Designing a minibinder against redox-active disulfide protein 2

A loop cysteine, the first of a C-x-x-C pair, marks the binding site on redox-active disulfide protein 2 from Planctomycetia. Nearby lie a hydrophobic helical patch and a proline-flanked loop. The binder has 94 residues and meets this surface with its second and third helices.

Target sequence: MAKIQVLGTGCSKCGYLLKNAEAVVEERQAGDTVEKVDDIMEVLEFNPSALPALAIDGKVVSVGTVPSPTEIHQLIDQSNQRENL

Starting binder: GEEFSEEDYARVLESLKNFAKRMEELLNRSSDPKARRLAEKARDMAGKLIQMLQRMKAAAEGGGSDDEEMLAALMAKAQKFMAKIMKKIEKMMS

This is the structural model for those sequences.
């Protein structure tokens, strides 16, 4: 179960990232959640180097691009592997 | 879409630098613990915004209109951030 956070400013790229993340969470059916973080003060707490950004369980895993659904699946899997160490 | 302006970018960046300097001065002068914590946080956040704007500006110079849209949106957010913090400080110091 992972918490997916889409960090952005409400621009077009941020919307595409959110749609991709939502699609992945729906496909996985694993109890994951997606939230959109638009408040710049909250976004800065994640300390992303660029936007849009994707975070998983509070850790930024992608910046400055819009990862594909396949890439997001991989990022979630990688995050779960770290949790199982 | 919204037209990117080099002059607006430079103005926002300078405003953030001046804002951070003003927060530093407030941090050093104020004895109110709440004002000090807010000023320190605001200074640090302004620094993060400066770095992010600079990185995204460099990316926009090599990219398309989507990068410029994102940069313009971040500039607007930065201006609102500064205004919100200044208003909050004024209420705390009144």
């Amino acid at each position: 179960m992972a918490k997916i956070q889409v960090l952005g400013t409400g621009c077009s790229k941020c919307g595409y990232l959110l749609k991709n993340a939502e699609a992945v969470v729906e496909e996985r059916q694993a109890g994951d959640t997606v939230e959109k973080v638009d408040d710049i003060m909250e976004v800065l707490e994640f300390n992303p180097s660029a936007l849009p950004a994707l975070a998983i369980d509070g850790k930024v895993v992608s910046v400055g691009t819009v990862p594909s659904p396949t890439e997001i699946h991989q990022l979630i899997d990688q995050s779960n592997q770290r949790e199982n160490l | 879409g919204e037209e990117f302006s080099e002059e607006d970018y430079a103005r926002v960046l300078e405003s953030l630098k001046n804002f951070a300097k003003r927060m530093e001065e407030l941090l050093n002068r104020s004895s109110d613990p709440k004002a000090r914590r807010l000023a320190e946080k605001a200074r640090d956040m302004a620094g993060k915004l400066i770095q992010m704007l600079q990185r995204m500006k460099a990316a926009a110079e090599g990219g398309g209109s989507d990068d410029e849209e994102m940069l313009a949106a971040l500039m607007a957010k930065a201006q609102k951030f500064m205004a919100k913090i200044m208003k909050k400080i004024e209420k705390m110091m009144s």

All structures here are computed, as is every verdict on whether a mutation strengthens binding, weakens it or leaves it alone. Each variant is compared with the parent sequence, the best design so far, and replaces it only by outperforming it. Residues belong to the binder unless marked as the target's.

1. What does L49A+R55K+M56S do? Result: It scores far below the parent sequence, with no reliable pose. In the parent, helix 2 rests L49 on target I40 and L44, R55 on target S49, and M56 on target L51. Shrinking the leucine and methionine probably removes needed hydrophobic surface.

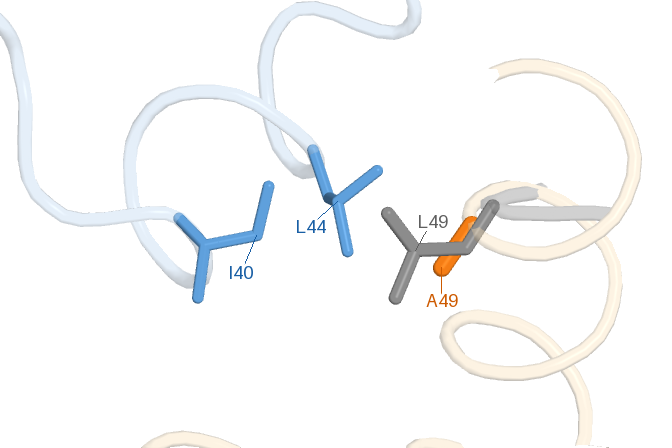
L49A beside target I40 and L44, with the old side chain gray, the new one orange and target residues blue. Dashes in these pictures mark polar contacts in a single prediction; only those that persist from model to model count as bonds in the text.

2. How does K41R+R55Y+D67A fare? Result: It is predicted to be neutral. Arginine keeps the salt bridge from position 41 to target E45, and Y55 settles on target A50 instead of S49. A67 gives up the salt bridge to target K13, which therefore seems dispensable here.

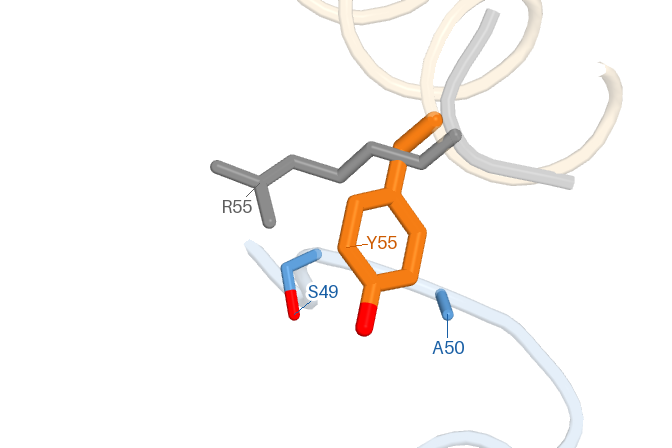
R55Y with target S49 and A50.

3. What follows from L49V+D66N+L74W+I85E? Result: It underperforms badly in silico, and its placement is uncertain. The original residues touch target I40 and L44, K13, T9 and M41, respectively. Tryptophan may crowd the interface, and glutamate is a poor partner for methionine.

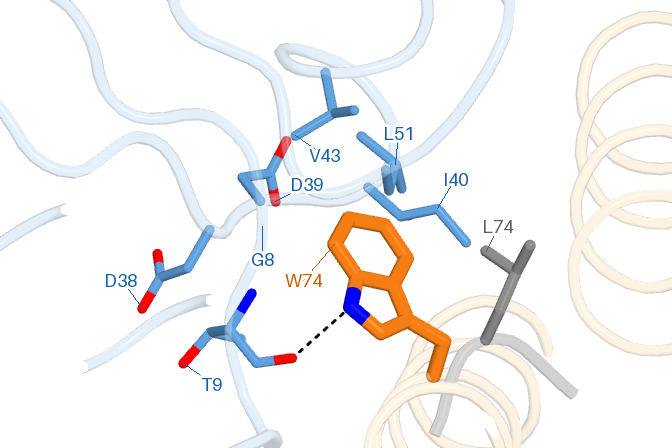
L74W among target G8, T9, D38, D39, I40, V43 and L51.

4. What about D66E+D67S+E69Q, early in helix 3? Result: It is predicted to be deleterious. E66 shifts from target K13 to S12, and S67 loses the salt bridge. Q69 abandons both target C11 and the hydrogen bond to S12. Since variant 2 tolerates losing the bridge, position 69 is a likelier cause.

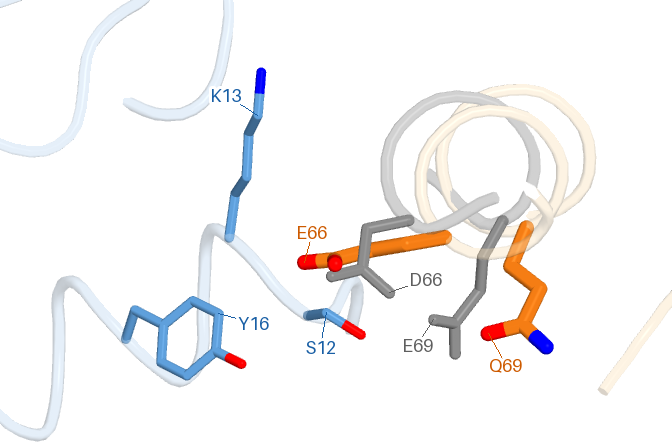
D66E and E69Q near target S12, K13 and Y16, with the old binder overlaid on the new pose.

5. Where does K48H+R55S+M56F land? Result: Far below the parent sequence, without a dependable pose. K48 originally hydrogen-bonds to the backbone of target L44, while R55 and M56 lie along the proline-flanked loop. Rigid rings may fit poorly where flexible chains sat.

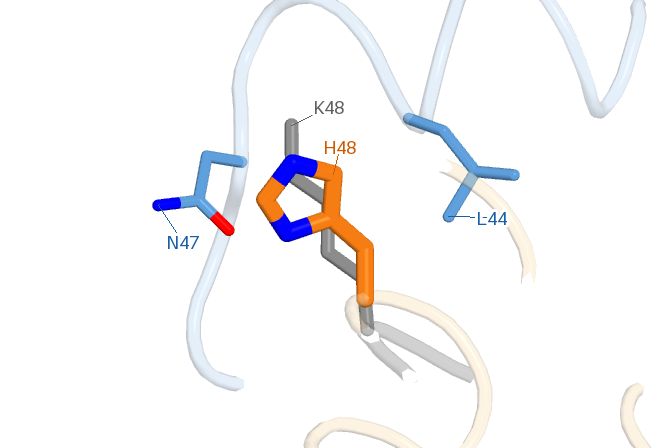
K48H with target L44 and N47.

6. What is the effect of M70R+F81L+I85S? Result: The prediction is strongly deleterious, and no convincing complex forms. The parent's M70 nestles among target T9, C11, C14, L51 and P52, where a charge would probably be costly. The other mutations shrink the side chains covering target M41.

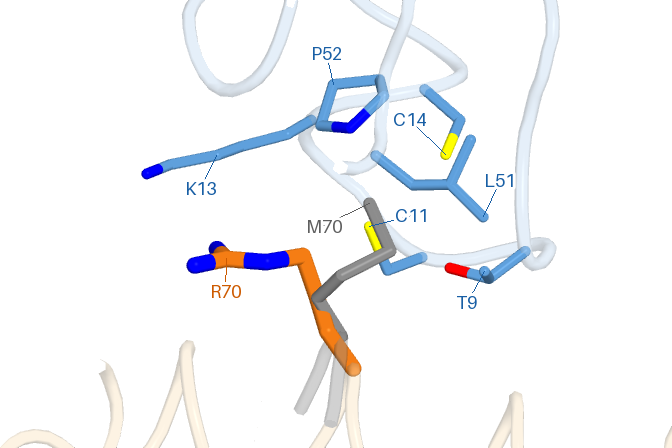
M70R amid target T9, C11, K13, C14, L51 and P52.

7. How does D67I+L74I+F81E compare? Result: It underperforms in silico. D66 takes over the salt bridge to target K13 from position 67, and I74 touches target L51 instead of T9. E81 lies against target I40 and M41 but brings negative charge near target D39, a plausible source of repulsion.

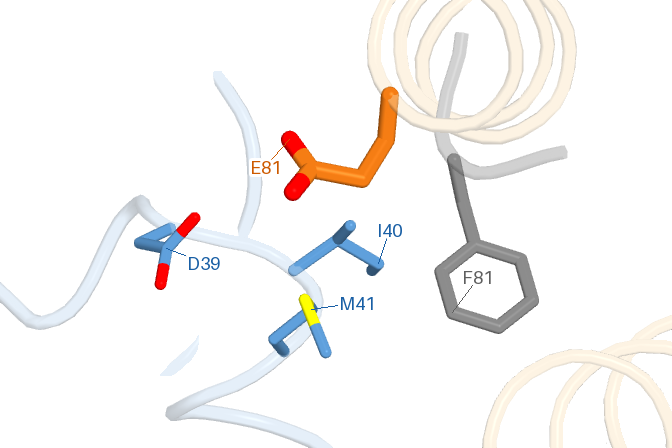
F81E with target D39, I40 and M41.

8. What happens with M70V+K77A+K84R? Result: It outperforms in silico and becomes the parent sequence. V70 stays on target C11, L51 and P52, trading T9 and C14 for K13. A77 still touches target T9 and I40 but loses a hydrogen bond to the target's D38 backbone. R84, unlike the lysine, pairs with target D39 and leans on M41. That bridge may help, though no mutation is tested alone.

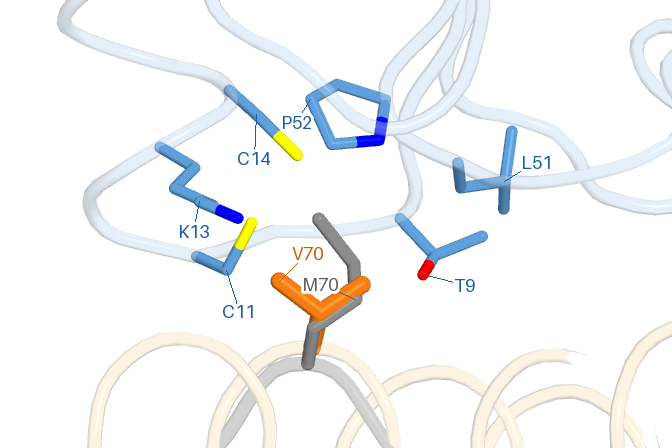
M70V amid target T9, C11, K13, C14, L51 and P52.

9. What does L49M+R55Q+D66S bring? Result: It scores below the parent sequence. M49 and S66 keep their predecessors' partners, but Q55 only grazes target S49, whose backbone the arginine hydrogen-bonds in the parent. That loss may contribute, as may replacing branched leucine with flexible methionine.

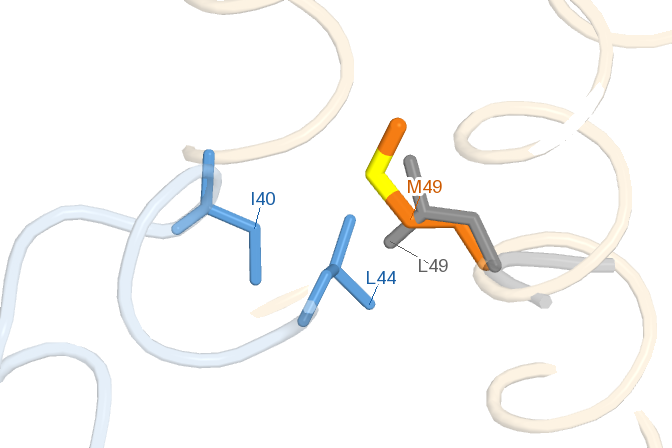
L49M with target I40 and L44.

10. How does L49R+D66R+E69K perform? Result: It falls far short in silico, leaving the pose unresolved. Arginine replaces the leucine on target I40 and L44, and lysine replaces the glutamate bonded to target S12. R66 may also repel target K13.

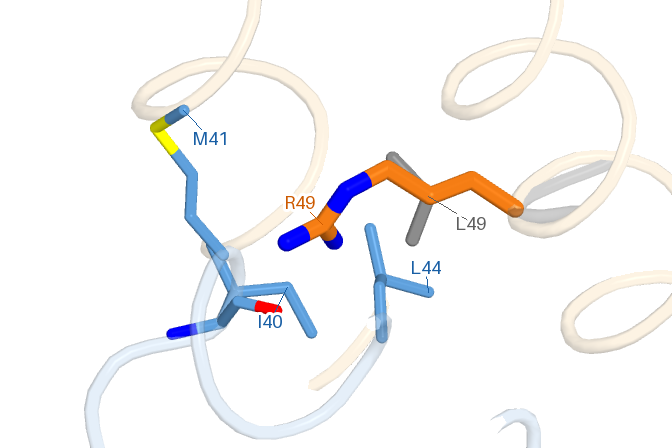
L49R near target I40, M41 and L44, with the variant overlaid on the earlier pose.

11. And L49F+R55K+D66S? Result: It is predicted to be strongly deleterious. F49 still meets target I40 and L44, and S66 target K13, but K55 touches target S49 without the hydrogen bond. M52, M56 and V70 each lose a contact, suggesting that the larger ring disturbs the fit.

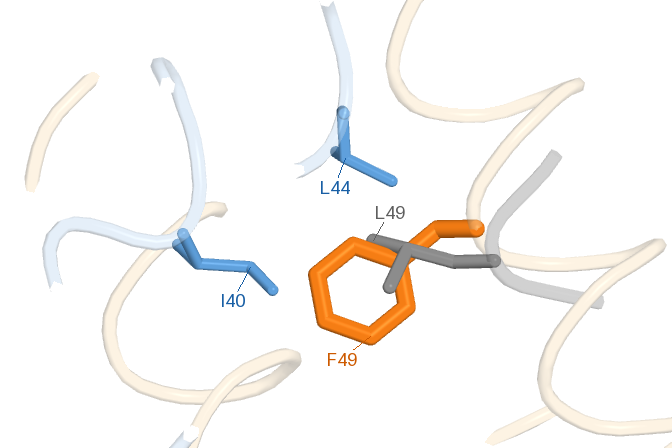
L49F with target I40 and L44.

12. What comes of G1S+M45G+K48N+A73H? Result: It scores above the parent sequence and replaces it. N48 lies against target L44 and N47, which lysine only brushes, and hydrogen-bonds to the target's P48 backbone. H73 reaches target T9, G10 and C11 more fully than alanine. These gains may outweigh G45 giving up the methionine's packing on target M41 and L44. S1 makes no lasting contact.

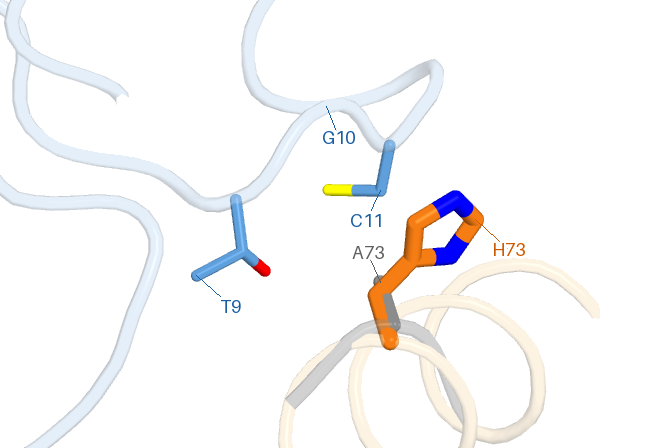
A73H with target T9, G10 and C11.

13. What does R55N+A72V+E90K change? Result: It is predicted to be beneficial and becomes the parent sequence. In the preceding design R55 hydrogen-bonds to target S49 and touches A50; the shorter N55 bonds to the S49 backbone. V72 and K90 make no steady target contact, so the compact amide is a plausible cause, though indirect effects remain possible.

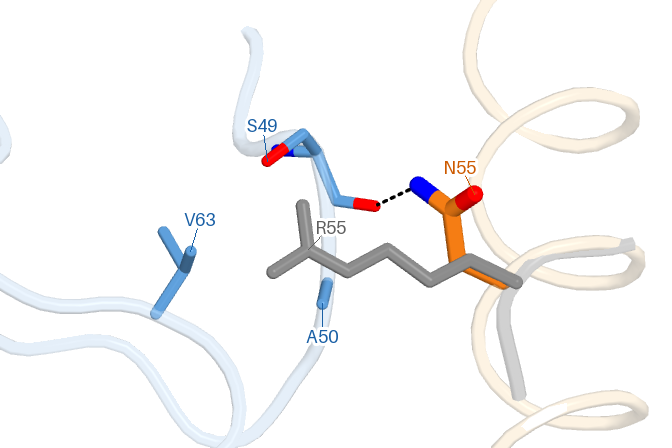
R55N with target S49, A50 and V63.

14. How about A42G+Q51I+E69D? Result: It scores level with the parent sequence. Position 42 stays clear of the target, and position 51 still only skims target S49. D69 drops the hydrogen bond to the target's S12 side chain but keeps the S12 backbone bond and C11 contact, which apparently suffice.

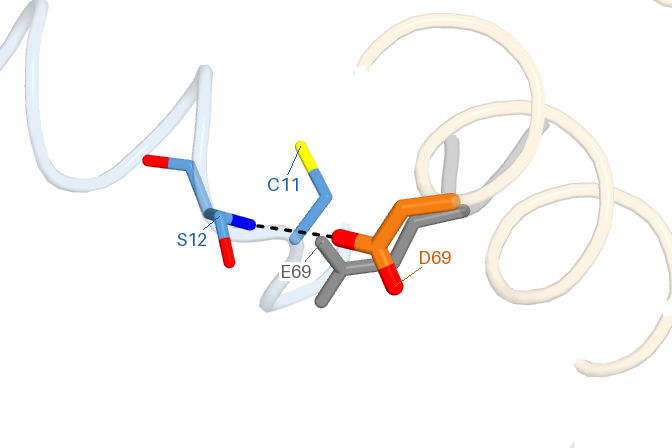
E69D with target C11 and S12.

15. What does G45V+L49D+R84K yield? Result: It underperforms severely in silico, with no trustworthy pose. Aspartate probably suits the target's I40 and L44 patch poorly. Valine adds bulk beside target L44, and position 84 loses the arginine that bridges to target D39.

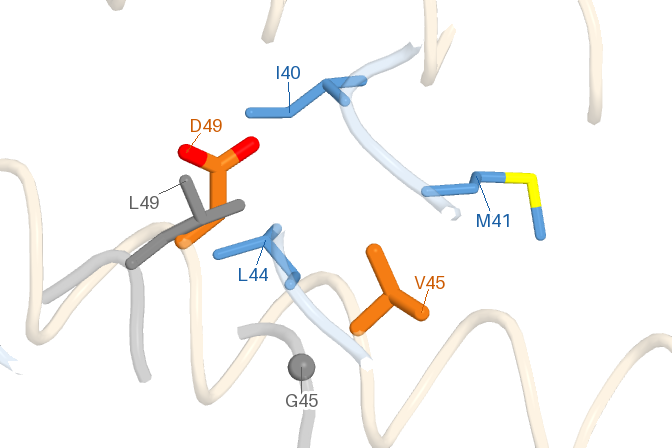
L49D and G45V with target I40, M41 and L44.

16. Where does N48S+L49V+Q51K+D66N stand? Result: Below the parent sequence. S48 loses the hydrogen bond to target P48, and V49 reaches target L44 but no longer I40, so both seem too short. K51 remains marginal at target S49, while N66 rests on target K13.

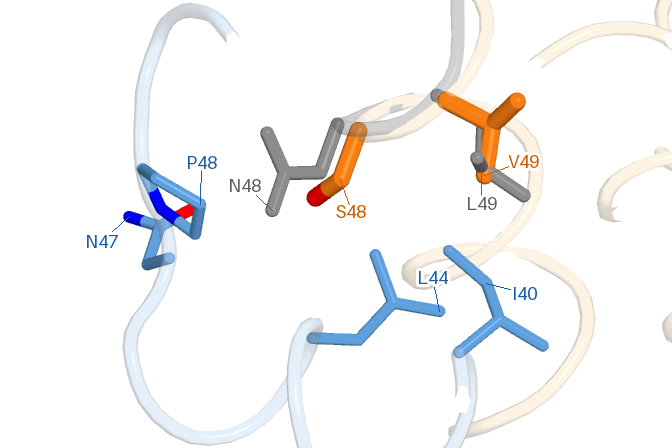
N48S and L49V with target I40, L44, N47 and P48.

17. What is predicted for L49F+E69D+F81E? Result: A strongly deleterious effect. F49 keeps the leucine's partners, but neighboring N48 loses its contacts. E81 swaps target L44 for I40 while staying on M41. D69 behaves as in the neutral variant 14, so suspicion falls on the other mutations.

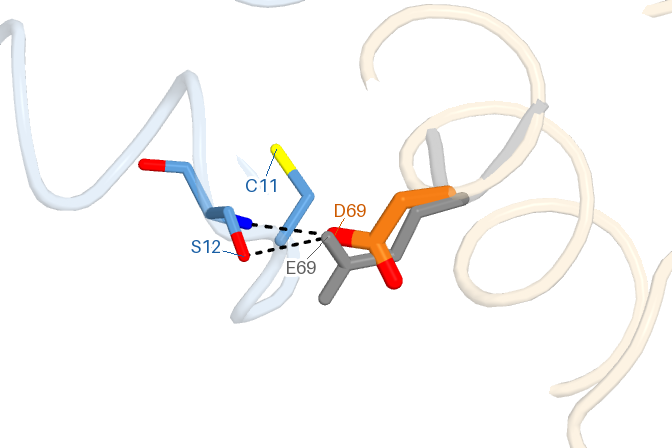
E69D beside target C11 and S12.

18. What difference does E61S+S65P+K88M make? Result: It is predicted to be neutral. Positions 61 and 65 have no steady target contact before or after, and M88 loses only the lysine's glancing touch on target M41, so the interface probably depends little on them.

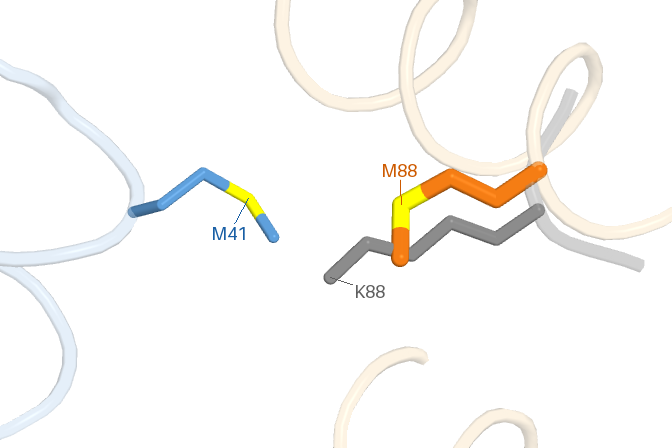
K88M with target M41.

19. How does L49F+M56I+V70N+F81L score? Result: Far below the parent sequence. F49 stays on target I40 and L44, but I56 leaves target A50 and scarcely reaches L51. N70 keeps target C11 and exchanges packing on K13 and L51 for an L51 backbone hydrogen bond. L81 trades target L44 for I40, and E69 loses part of its hold. The new bond seems too little to offset these losses.

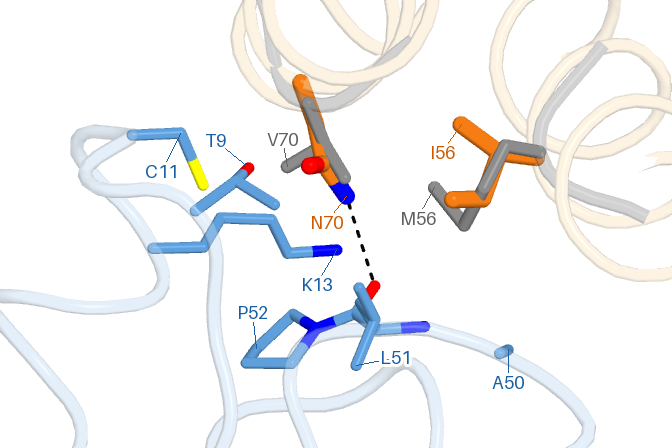
V70N and M56I with target T9, C11, K13, A50, L51 and P52.

The best design is variant 13, which also carries the mutations of variants 8 and 12. It scores far above the starting binder, and its interface is predicted with confidence.

Final binder: SEEFSEEDYARVLESLKNFAKRMEELLNRSSDPKARRLAEKARDGAGNLIQMLQNMKAAAEGGGSDDEEVLVHLMAAAQKFMARIMKKIKKMMS

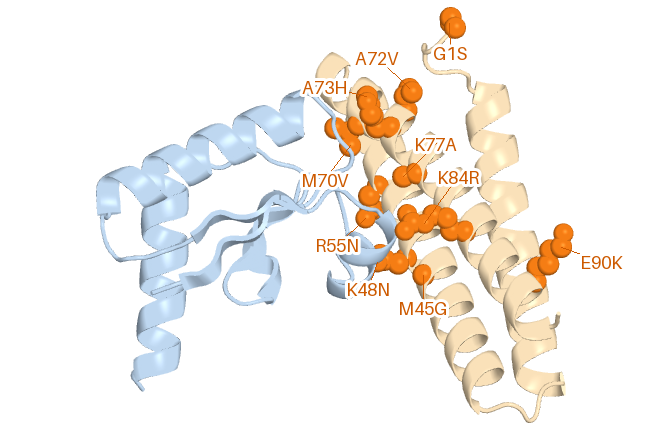
The final complex, with the target pale blue, the binder pale orange and side chains that differ from the start as orange spheres.

Because mutations arrive in groups, the preferences at single positions are inferences. On helix 2, the predictions favor leucine at 49 against target I40 and L44; every variant replacing it underperforms, whether the substitute is smaller, larger, more flexible or charged. They also favor short amides at 48 and 55 for the backbone of target P48 and S49, with methionines at 52 and 56 along the loop through target L51.

On helix 3, they favor a compact hydrophobe at 70 between target C11 and L51, histidine at 73 beside C11, and an acid at 69 for target S12. F81 and I85 cover target M41, and arginine at 84 pairs with target D39. The predictions argue against charge at 49 or 70, acid at 81 near target D39, and shortening the side chains that cover the hydrophobic patch.